The starting design is a 63-residue helical minibinder, modelled with its first and third helices lying against fructose-1,6-bisphosphate aldolase/phosphatase from Methanocorpusculum.

Target sequence: MHTTVSVFAKPVGGVSGTTRVFPDILQTAAKMLKKAEGGILTDSFVTHTADRLVLIAVHDPDVLPDTLIAAVFSAAEELAQKRHLFCDAAPVSVCRMTIPERANEPFLLFLAGSDVMPWGEVMTPGRDSDDACIVDGVLFLARAEGEFPSVAAFCERFARRGVNQQGVCPVSLCDSSNVRTTVIPVVGLGFSLCDGRLAGPVDLFDTPLFDAPRFRASDQHAE

Starting binder: MSSKEELEIFARFFEENGIDDEGLMLAMAKVNNSDDYSEEQKRRLVANLRMYFEIYKAVKALQ

The predicted pose of the binder on its target:
């Protein structure tokens, strides 16, 4: 059996010079996706990185949620306009992977606060792998049979090399709204896929694996 | 509960039982057979156990 995880991201509902999406926009998106579970979706998760609203949809490969997702972003944009928040015509970034379901299929999702690729060599697994998808500040790492490093191997490689990209700041999910606007925050999420449902997220940058100073940009001196 | 707190709980377990495939199998069996957890807690623990096992292996490799 195969299941598709689709990630959609767009700047919606921020204030210029901030790194957040207002909570009622997140809440509205989550409510709309939740109502579609048991039909178009099997599961969903809503988050943000900087001012990008991020929608994660779990669905059958043959049942694309794109009309629902467009409606969610339209509702978010309407609410942002009503609240006099920033709303522009940026395109929706889409990154999706179809994952063969076994018991507890682990995968990693890295979400940047920019639609460019803010990844250093240490975070990029290689462009020829079926185990990875890189689109507009989304890095999706799924384990395929025998060709991609395990989650442990990737985490070890990332932790040893650190971030070697100017302006990129790995942050925990709970801190992602508090990062200075002069950096590109990156949130790392660990999920497991069981029977079309997400377990997690595990907030990778909230774990001791990434306590090394080179990964804690939010600890930088403010001027 | 934060991911840092959850990892600390699992780390103590992995240190007691090992970080190989046998240790993971023992961890899952222990959780499933425990009287200390509700069925919902057991599902959450088992579903996240693989992810935390992978993270913990990376932690140990870096020491």
């Amino acid at each position: 059996m195969h299941t598709t995880v689709s990630v959609f991201a767009k700047p919606v509902g921020g204030v210029s010079g901030t790194t957040r999406v207002f909570p009622d926009i997140l809440q509205t998106a989550a409510k709309m996706l939740k109502k579609a579970e048991g039909g178009i979706l099997t599961d969903s998760f809503v988050t943000h990185t900087a001012d990008r609203l991020v929608l994660i949809a779990v669905h059958d490969p043959d049942v694309l949620p794109d009309t629902l997702i467009a409606a969610v972003f339209s509702a978010a944009e309407e609410l942002a306009q009503k609240r006099h928040l920033f709303c522009d015509a940026a395109p929706v970034s889409v990154c999706r992977m179809t994952i063969p379901e076994r018991a507890n299929e682990p995968f990693l999702l890295f979400l940047a606060g920019s639609d460019v690729m803010p990844w250093g060599e240490v975070m990029t697994p290689g462009r020829d792998s079926d185990d990875a998808c890189i689109v507009d500040g989304v890095l999706f790492l799924a384990r395929a049979e025998g060709e991609f490093p395990s989650v442990a191997a990737f985490c070890e490689r990332f932790a040893r090399r650190g971030v070697n990209q100017q302006g990129v700041c790995p942050v925990s999910l709970c801190d992602s709204s508090n990062v200075r606007t002069t950096v590109i925050p990156v949130v790392g999420l660990g999920f497991s896929l069981c029977d079309g449902r997400l377990a997690g997220p595990v907030d990778l940058f909230d774990t001791p694996l990434f306590d090394a100073p080179r990964f804690r940009a939010s600890d930088q001196h403010a001027e | 509960m934060s991911s840092k707190e959850e990892l600390e709980i699992f780390a103590r377990f992995f240190e007691e039982n090992g970080i190989d495939d046998e240790g993971l199998m023992l961890a899952m069996a222990k959780v499933n057979n425990s009287d200390d957890y509700s069925e919902e807690q057991k599902r959450r623990l088992v579903a996240n156990l693989r992810m935390y096992f992978e993270i913990y292996k990376a932690v140990k490799a870096l020491q």

Helix 1 meets the target stretch from V202 to P208. Helix 3 crosses the strands bearing target P106, L108 and S192, then reaches the helix carrying A152 and E156. All structures and binding effects here are computed, not measured. Each step makes its swaps on the baseline, the best design so far.

Binder R50 rests on target N104 and P106, while binder E54 touches V151 and hydrogen-bonds to the A152 backbone. How does R50Y with E54R look for binding? Very poor; predicted binding deteriorates sharply. No reliable bound structure emerges, so contacts cannot show whether the new ring or the charge reversal is responsible.

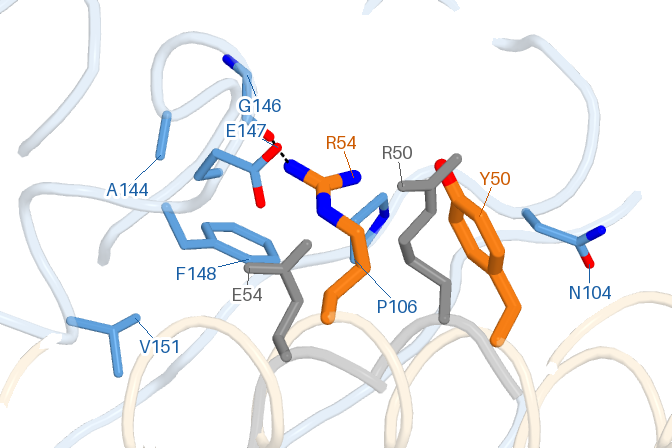
R50Y and E54R near target N104, P106 and V151, with old side chains gray, new ones orange and target residues blue. Only one of the repeated predictions is pictured each time, with dashes for its possible hydrogen bonds; the discussion ignores those that don't recur across predictions.

Binder A61, late in helix 3, touches target E156 and bonds through its backbone to R160. Can A61Y, paired with R50M beside target N104 and P106, out-bind the baseline? No, it is predicted to tie, and the starting design stays. M50 keeps the N104 contact and Y61 the backbone bond, suggesting that neither original side chain is essential.

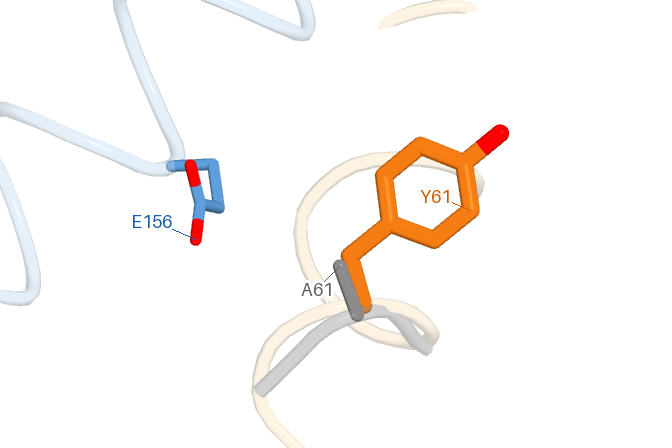
A61Y beside target E156.

Binder K4 contacts target D206, N48 grazes A199, G200 and V202, and L62 lies against E156 and R160. If the K4R, N48L, L62R variant were made, would it lose grip on the target? No, its grip is predicted to tighten, and it becomes the baseline. R4 adds a hydrogen bond to the D206 backbone, contact with P208 and a salt bridge to D211. L48 settles on A199 and R62 on A159. Arginine's reach at position 4 and a nonpolar side chain at 48 may outweigh repulsion from target R216 and R214, though no swap is isolated.

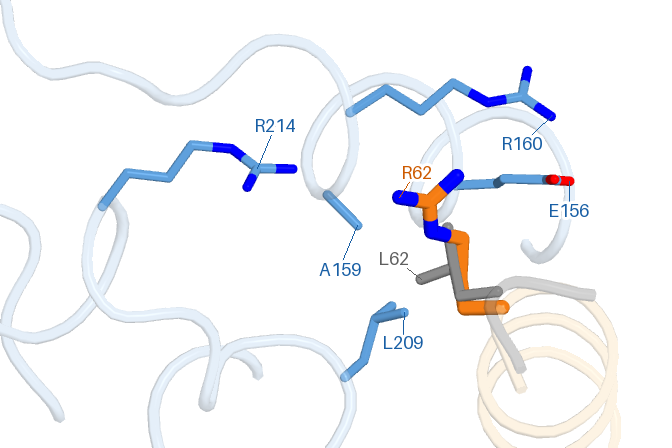
L62R among target E156, A159, R160 and R214.

In helix 3, the backbone of binder A47 bonds to target N104 and S192, and Y52 leans on target V202. How does A47P with Y52H look for binding? Poor; computed binding deteriorates. P47 keeps the S192 bond and touches A199 but loses the N104 bond, while H52 only brushes V202. Proline may strain the helix, and the smaller, more polar histidine probably covers valine less well.

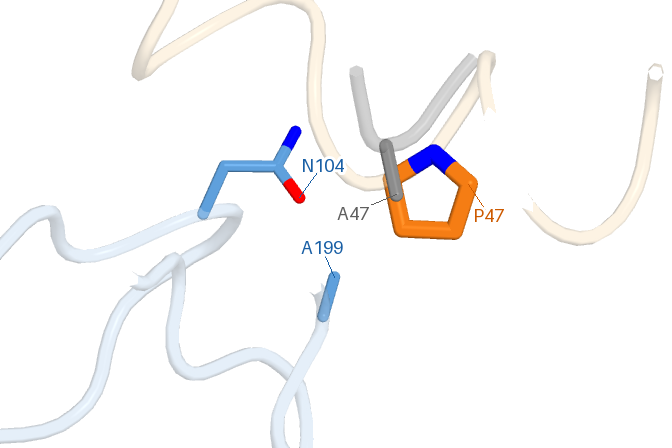
A47P near target N104 and A199, with the old binder overlaid on the new pose.

Binder S2, in a loop, skims target D206, M28 in helix 2 has no lasting contact, and A47 bonds to target N104 and S192. Can the S2F, M28Y, A47S variant out-bind the baseline? No, it falls far short in the prediction. S47 hydrogen-bonds to S192, but neither new ring engages the target. The binder shifts and its S3 loses the bonds to D203 and D206, which may cost more than the new contacts return.

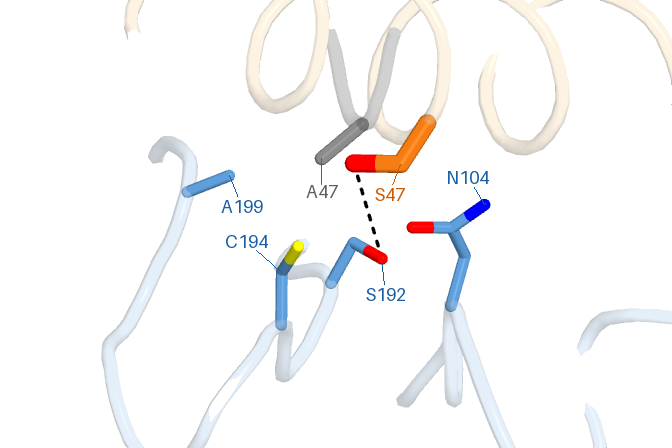
A47S beside target N104, S192 and A199.

Binder R4 engages target D206, P208 and D211, while R50 now touches P106 and E54 touches V151. If the R4K, R50V, E54K variant were made, would it lose grip? Yes, its modelled grip would loosen greatly, leaving no dependable pose. Both variants with a positive charge at 54 have fared badly, though the accompanying swaps could be responsible.

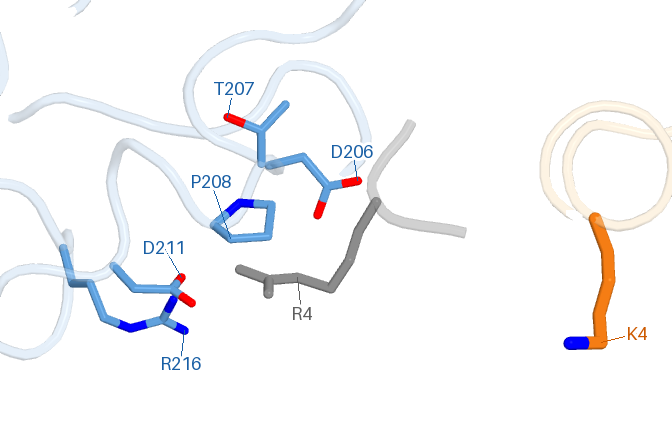
R4K near target D206, P208 and D211, with the variant overlaid on the earlier design's pose.

Binder A58 nestles against target A152 and L209. How does A58L look for binding when combined with R4K, at the salt bridge to target D211, and A47T, at the bonds to N104 and S192? Very poor; predicted binding drops steeply. With no trustworthy pose the cause is uncertain, but leucine may crowd a space that suits alanine.

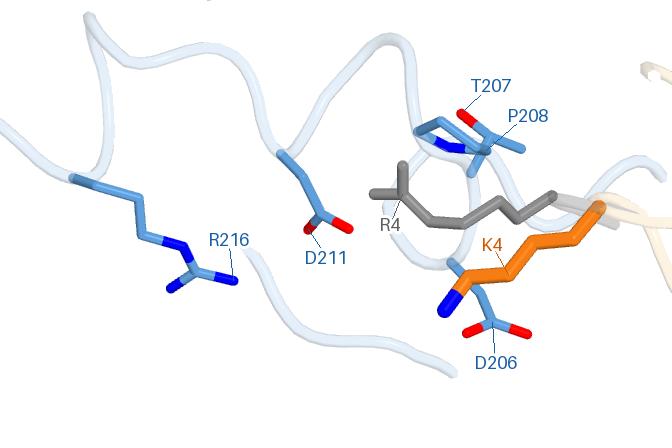
R4K beside target D206, D211 and R216.

Binder L7 sits on target P208, E40 grazes R197, and R62 touches A159 near the like-charged R214. Can the L7F, E40S, R62E variant out-bind the baseline? No, the computed result is about a tie, and the swaps are not kept. F7 stays on P208, S40 has no lasting contact, and E62 forms a salt bridge with R214. An exposed charge pair may gain little, since water already solvates both partners.

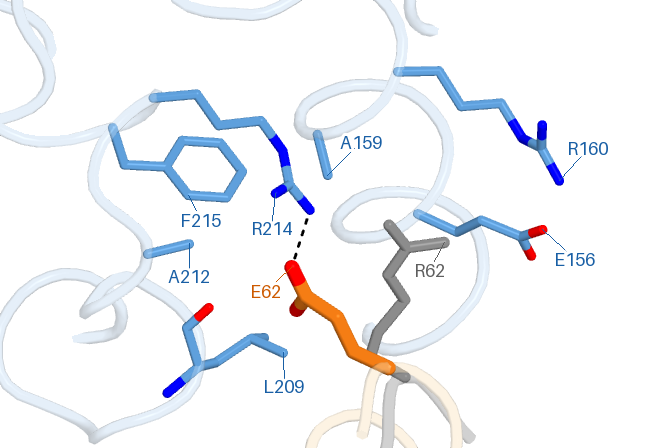
R62E among target A159, R160 and R214.

Binder L7 and R62 still rest on target P208 and A159, respectively. If the L7Y, R62L variant were made, would it lose grip? No, its grip is expected to tighten, and it becomes the baseline. Y7 lies on P208, L62 returns to E156, and binder S3 gains packing against D206. Aromatic rings often stack well on proline, and leucine removes a positive charge near R214; either could contribute.

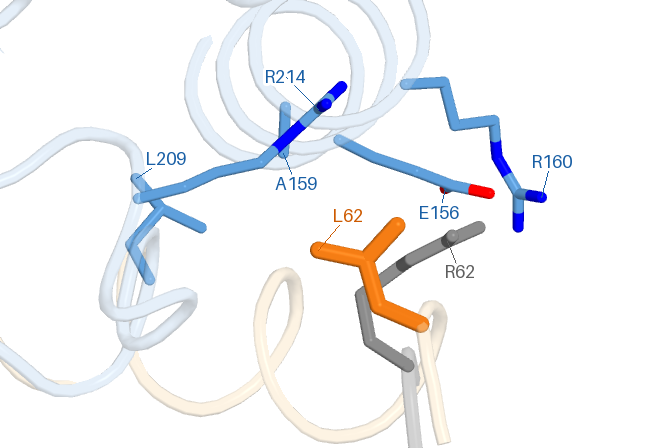
R62L among target E156, A159 and R214.

Binder M51 reaches into a largely nonpolar patch formed by target P106, F107, L108, G190 and V202. Binder K57 has no stable partner, and A58 touches target A152. How do M51G, K57A and A58F look for binding? Very poor; predicted binding deteriorates severely, and no convincing pose remains. Glycine likely leaves the patch unfilled and weakens the helix, while phenylalanine may be too large for position 58.

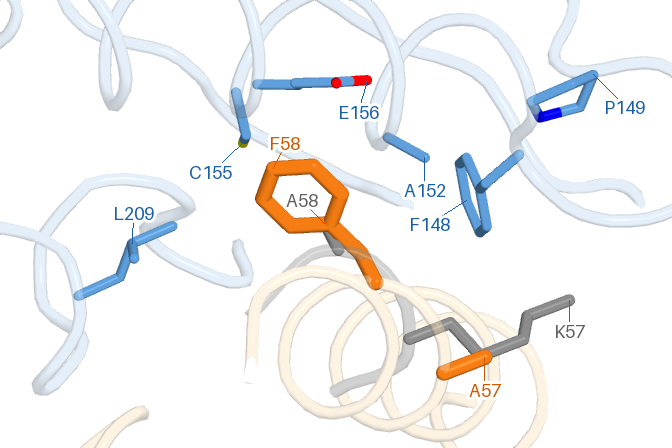
K57A and A58F near target A152, C155 and E156.

The backbone of binder A47 bonds to target S192, Y52 covers V202, and K57 is unengaged. Can the A47V, Y52T, K57A variant out-bind the baseline? No, it is predicted to fall far short, with no settled pose to inspect. Valine and threonine branch close to the backbone and tend to disfavor helices, which could disturb helix 3.

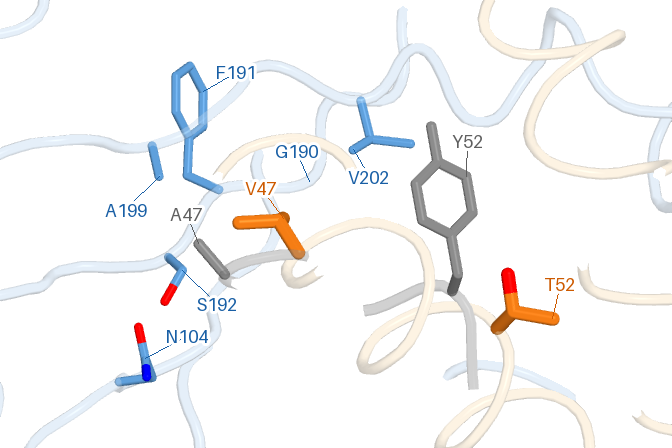
A47V and Y52T near target S192, A199 and V202.

Binder S3 hydrogen-bonds to the target D203 backbone and, through its own backbone, to D206, while A58 faces A152. If the S3Y, A58I variant were made, would it lose grip? Yes, its computed grip would loosen markedly. Y3 touches P201 and D203 without serine's bonds, I58 meets C155, and binder R4 loses a bond to D206. Added bulk at these close approaches probably displaces the helices.

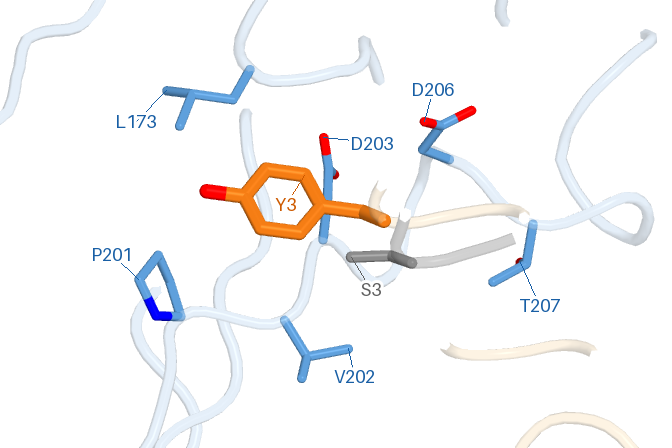
S3Y beside target P201, D203 and D206.

Binder R4 pairs with target D211, M51 fills the patch around L108, and Y52 rests on V202. How do R4K, M51Y and Y52F look for binding? Poor; modelled binding weakens. Y51 reaches F148 and V151 and bonds to the F107 and F191 backbones, and F52 stays on V202. However, the D211 salt bridge disappears, as do binder A47's bond to S192 and I55's contact with L204. These losses seem to outweigh the gains.

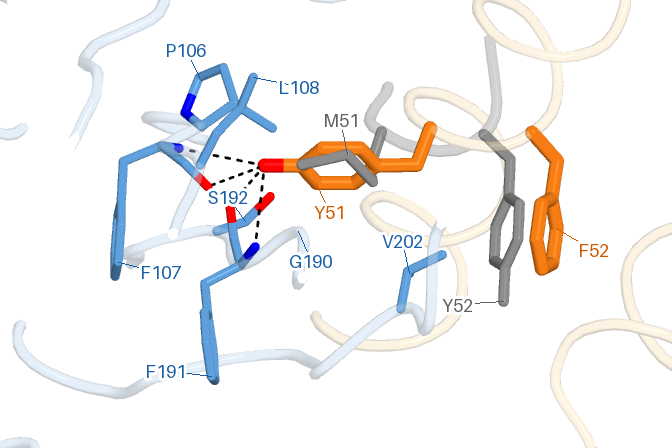
M51Y and Y52F near target F107, L108, F191 and V202.

In this baseline, binder R50 touches target N104, E54 touches F148 and V59 touches L209. Can the R50K, E54W, V59F variant out-bind it? No, it falls far short in predicted binding. Those contacts persist, W54 adds P106 and F59 adds C155, but binder R44 trades its bond to P201 for one to L198, and S3 and L48 lose some packing. The large rings may alter how helix 3 sits, although the contacts do not explain so large a drop.

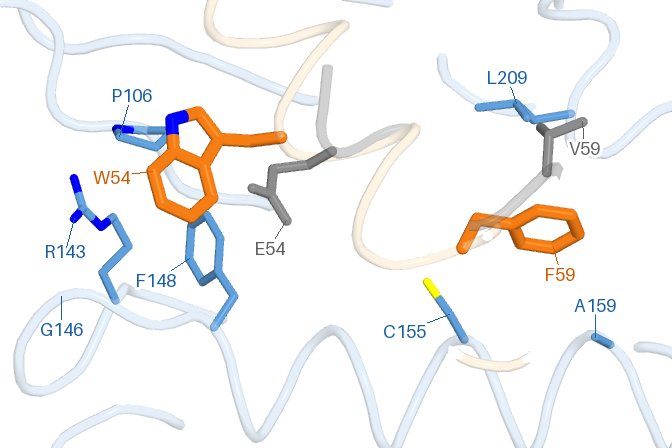
E54W and V59F near target P106, F148, C155 and L209.

Binder S2 only brushes target D206, whereas Y7 lies on P208. If the S2K, Y7V variant were made, would it lose grip? Yes, its grip is predicted to loosen greatly. K2 remains peripheral and V7 touches T207 and P208, but binder S3 and R4 each lose part of their hold on D206. Valine may support helix 1 less well than leucine or an aromatic residue, though lysine near the helix's positive end could also hurt.

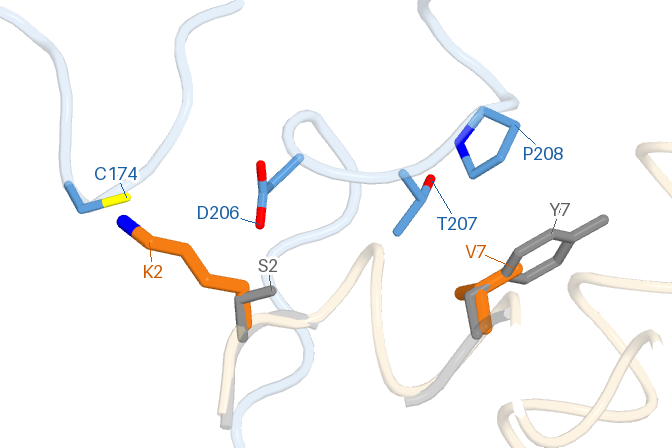
S2K and Y7V near target D206, T207 and P208.

Binder S3 bonds to target D203 and D206, while A61 now has no lasting contact. How does S3W with A61R look for binding? Very poor; computed binding declines sharply. R61 gains a salt bridge to E156, but W3 lies against the target without serine's hydrogen bonds, and binder R4 lets go of D206. Disruption of that network is the likelier cause.

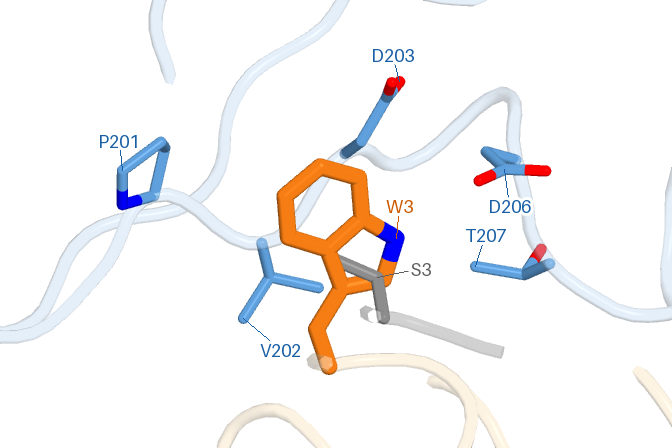
S3W beside target V202, D203 and D206.

Binder R44 bonds to the target P201 backbone, A47 bonds to S192, and L62 leans on E156. Can the R44T, A47N, L62W variant out-bind the baseline? No, it is expected to fall far short. W62 spreads across C155, E156, L209 and P213, but T44 and N47 lose both bonds and the binder shifts. Extra packing at one end of helix 3 apparently cannot repay a looser hold at the other.

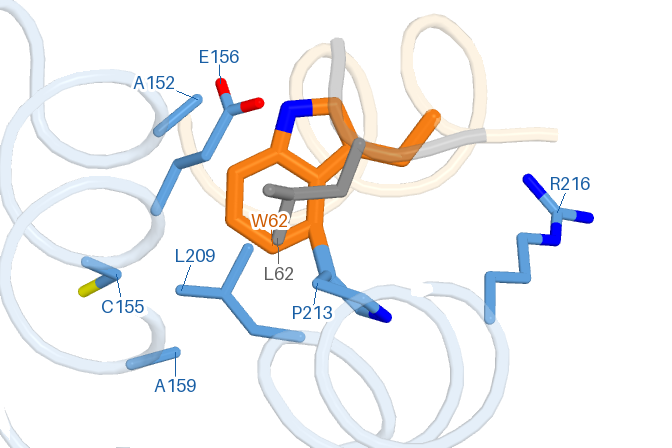
L62W among target C155, E156, L209 and P213.

Binder S3 holds target D203 and D206, A47 bonds to S192, and L48 covers A199, G200 and V202. If the S3H, A47T, L48W variant were made, would it lose grip? Yes, its modelled grip would be far looser. T47 bonds to S192 and W48 lies along G200 to V202, but H3 lacks serine's hydrogen bonds and binder R4 loses D206. This echoes the other bulky swaps at position 3, suggesting a shared cause.

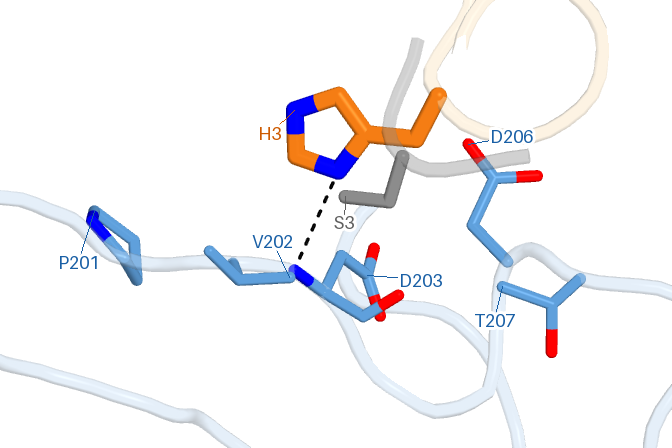
S3H beside target D203, D206 and T207.

The best design of the series is the baseline left by the L7Y, R62L step. It differs from the start by K4R, L7Y and N48L, and is predicted to bind far better.

Final binder: MSSREEYEIFARFFEENGIDDEGLMLAMAKVNNSDDYSEEQKRRLVALLRMYFEIYKAVKALQ

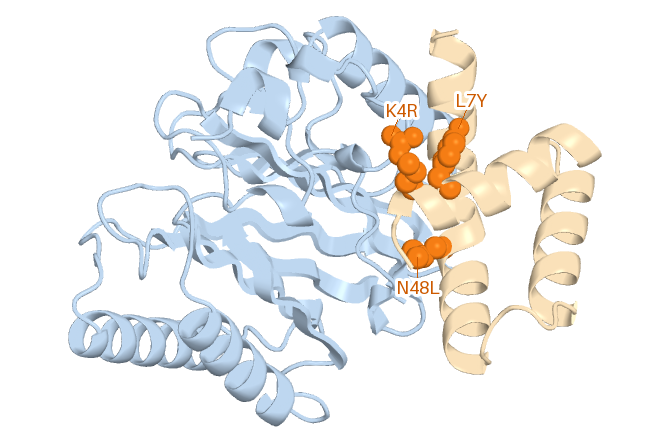
The final complex, with the target pale blue, the binder pale orange and the side chains changed by K4R, L7Y and N48L as orange spheres.

Because the swaps come in groups, preferences at single positions remain inferences. On helix 1, the predictions favor a small hydrogen-bonding serine at 3 against target D203 and D206, an arginine at 4 reaching D206 and D211, and a tyrosine at 7 on P208.

On helix 3, they favor a flexible, nonpolar methionine at 51 in the patch around target L108, flanked by leucine at 48 and tyrosine at 52 on V202. Binder I55 and V59 extend that nonpolar face to target L204 and L209, and L62 rests on E156. Binder R44 bonds to the P201 backbone, while alanines at 47 and 58 allow a close approach to target S192 and A152.

The predictions disfavor variants with larger residues at 3, 47 or 58, a positive charge or bulky ring at 54, or glycine, proline or new beta-branched residues at the helical contacts. Above all, they favor preserving the hydrogen bonds around target D206 and the close fit of helix 3 over adding contacts at their expense.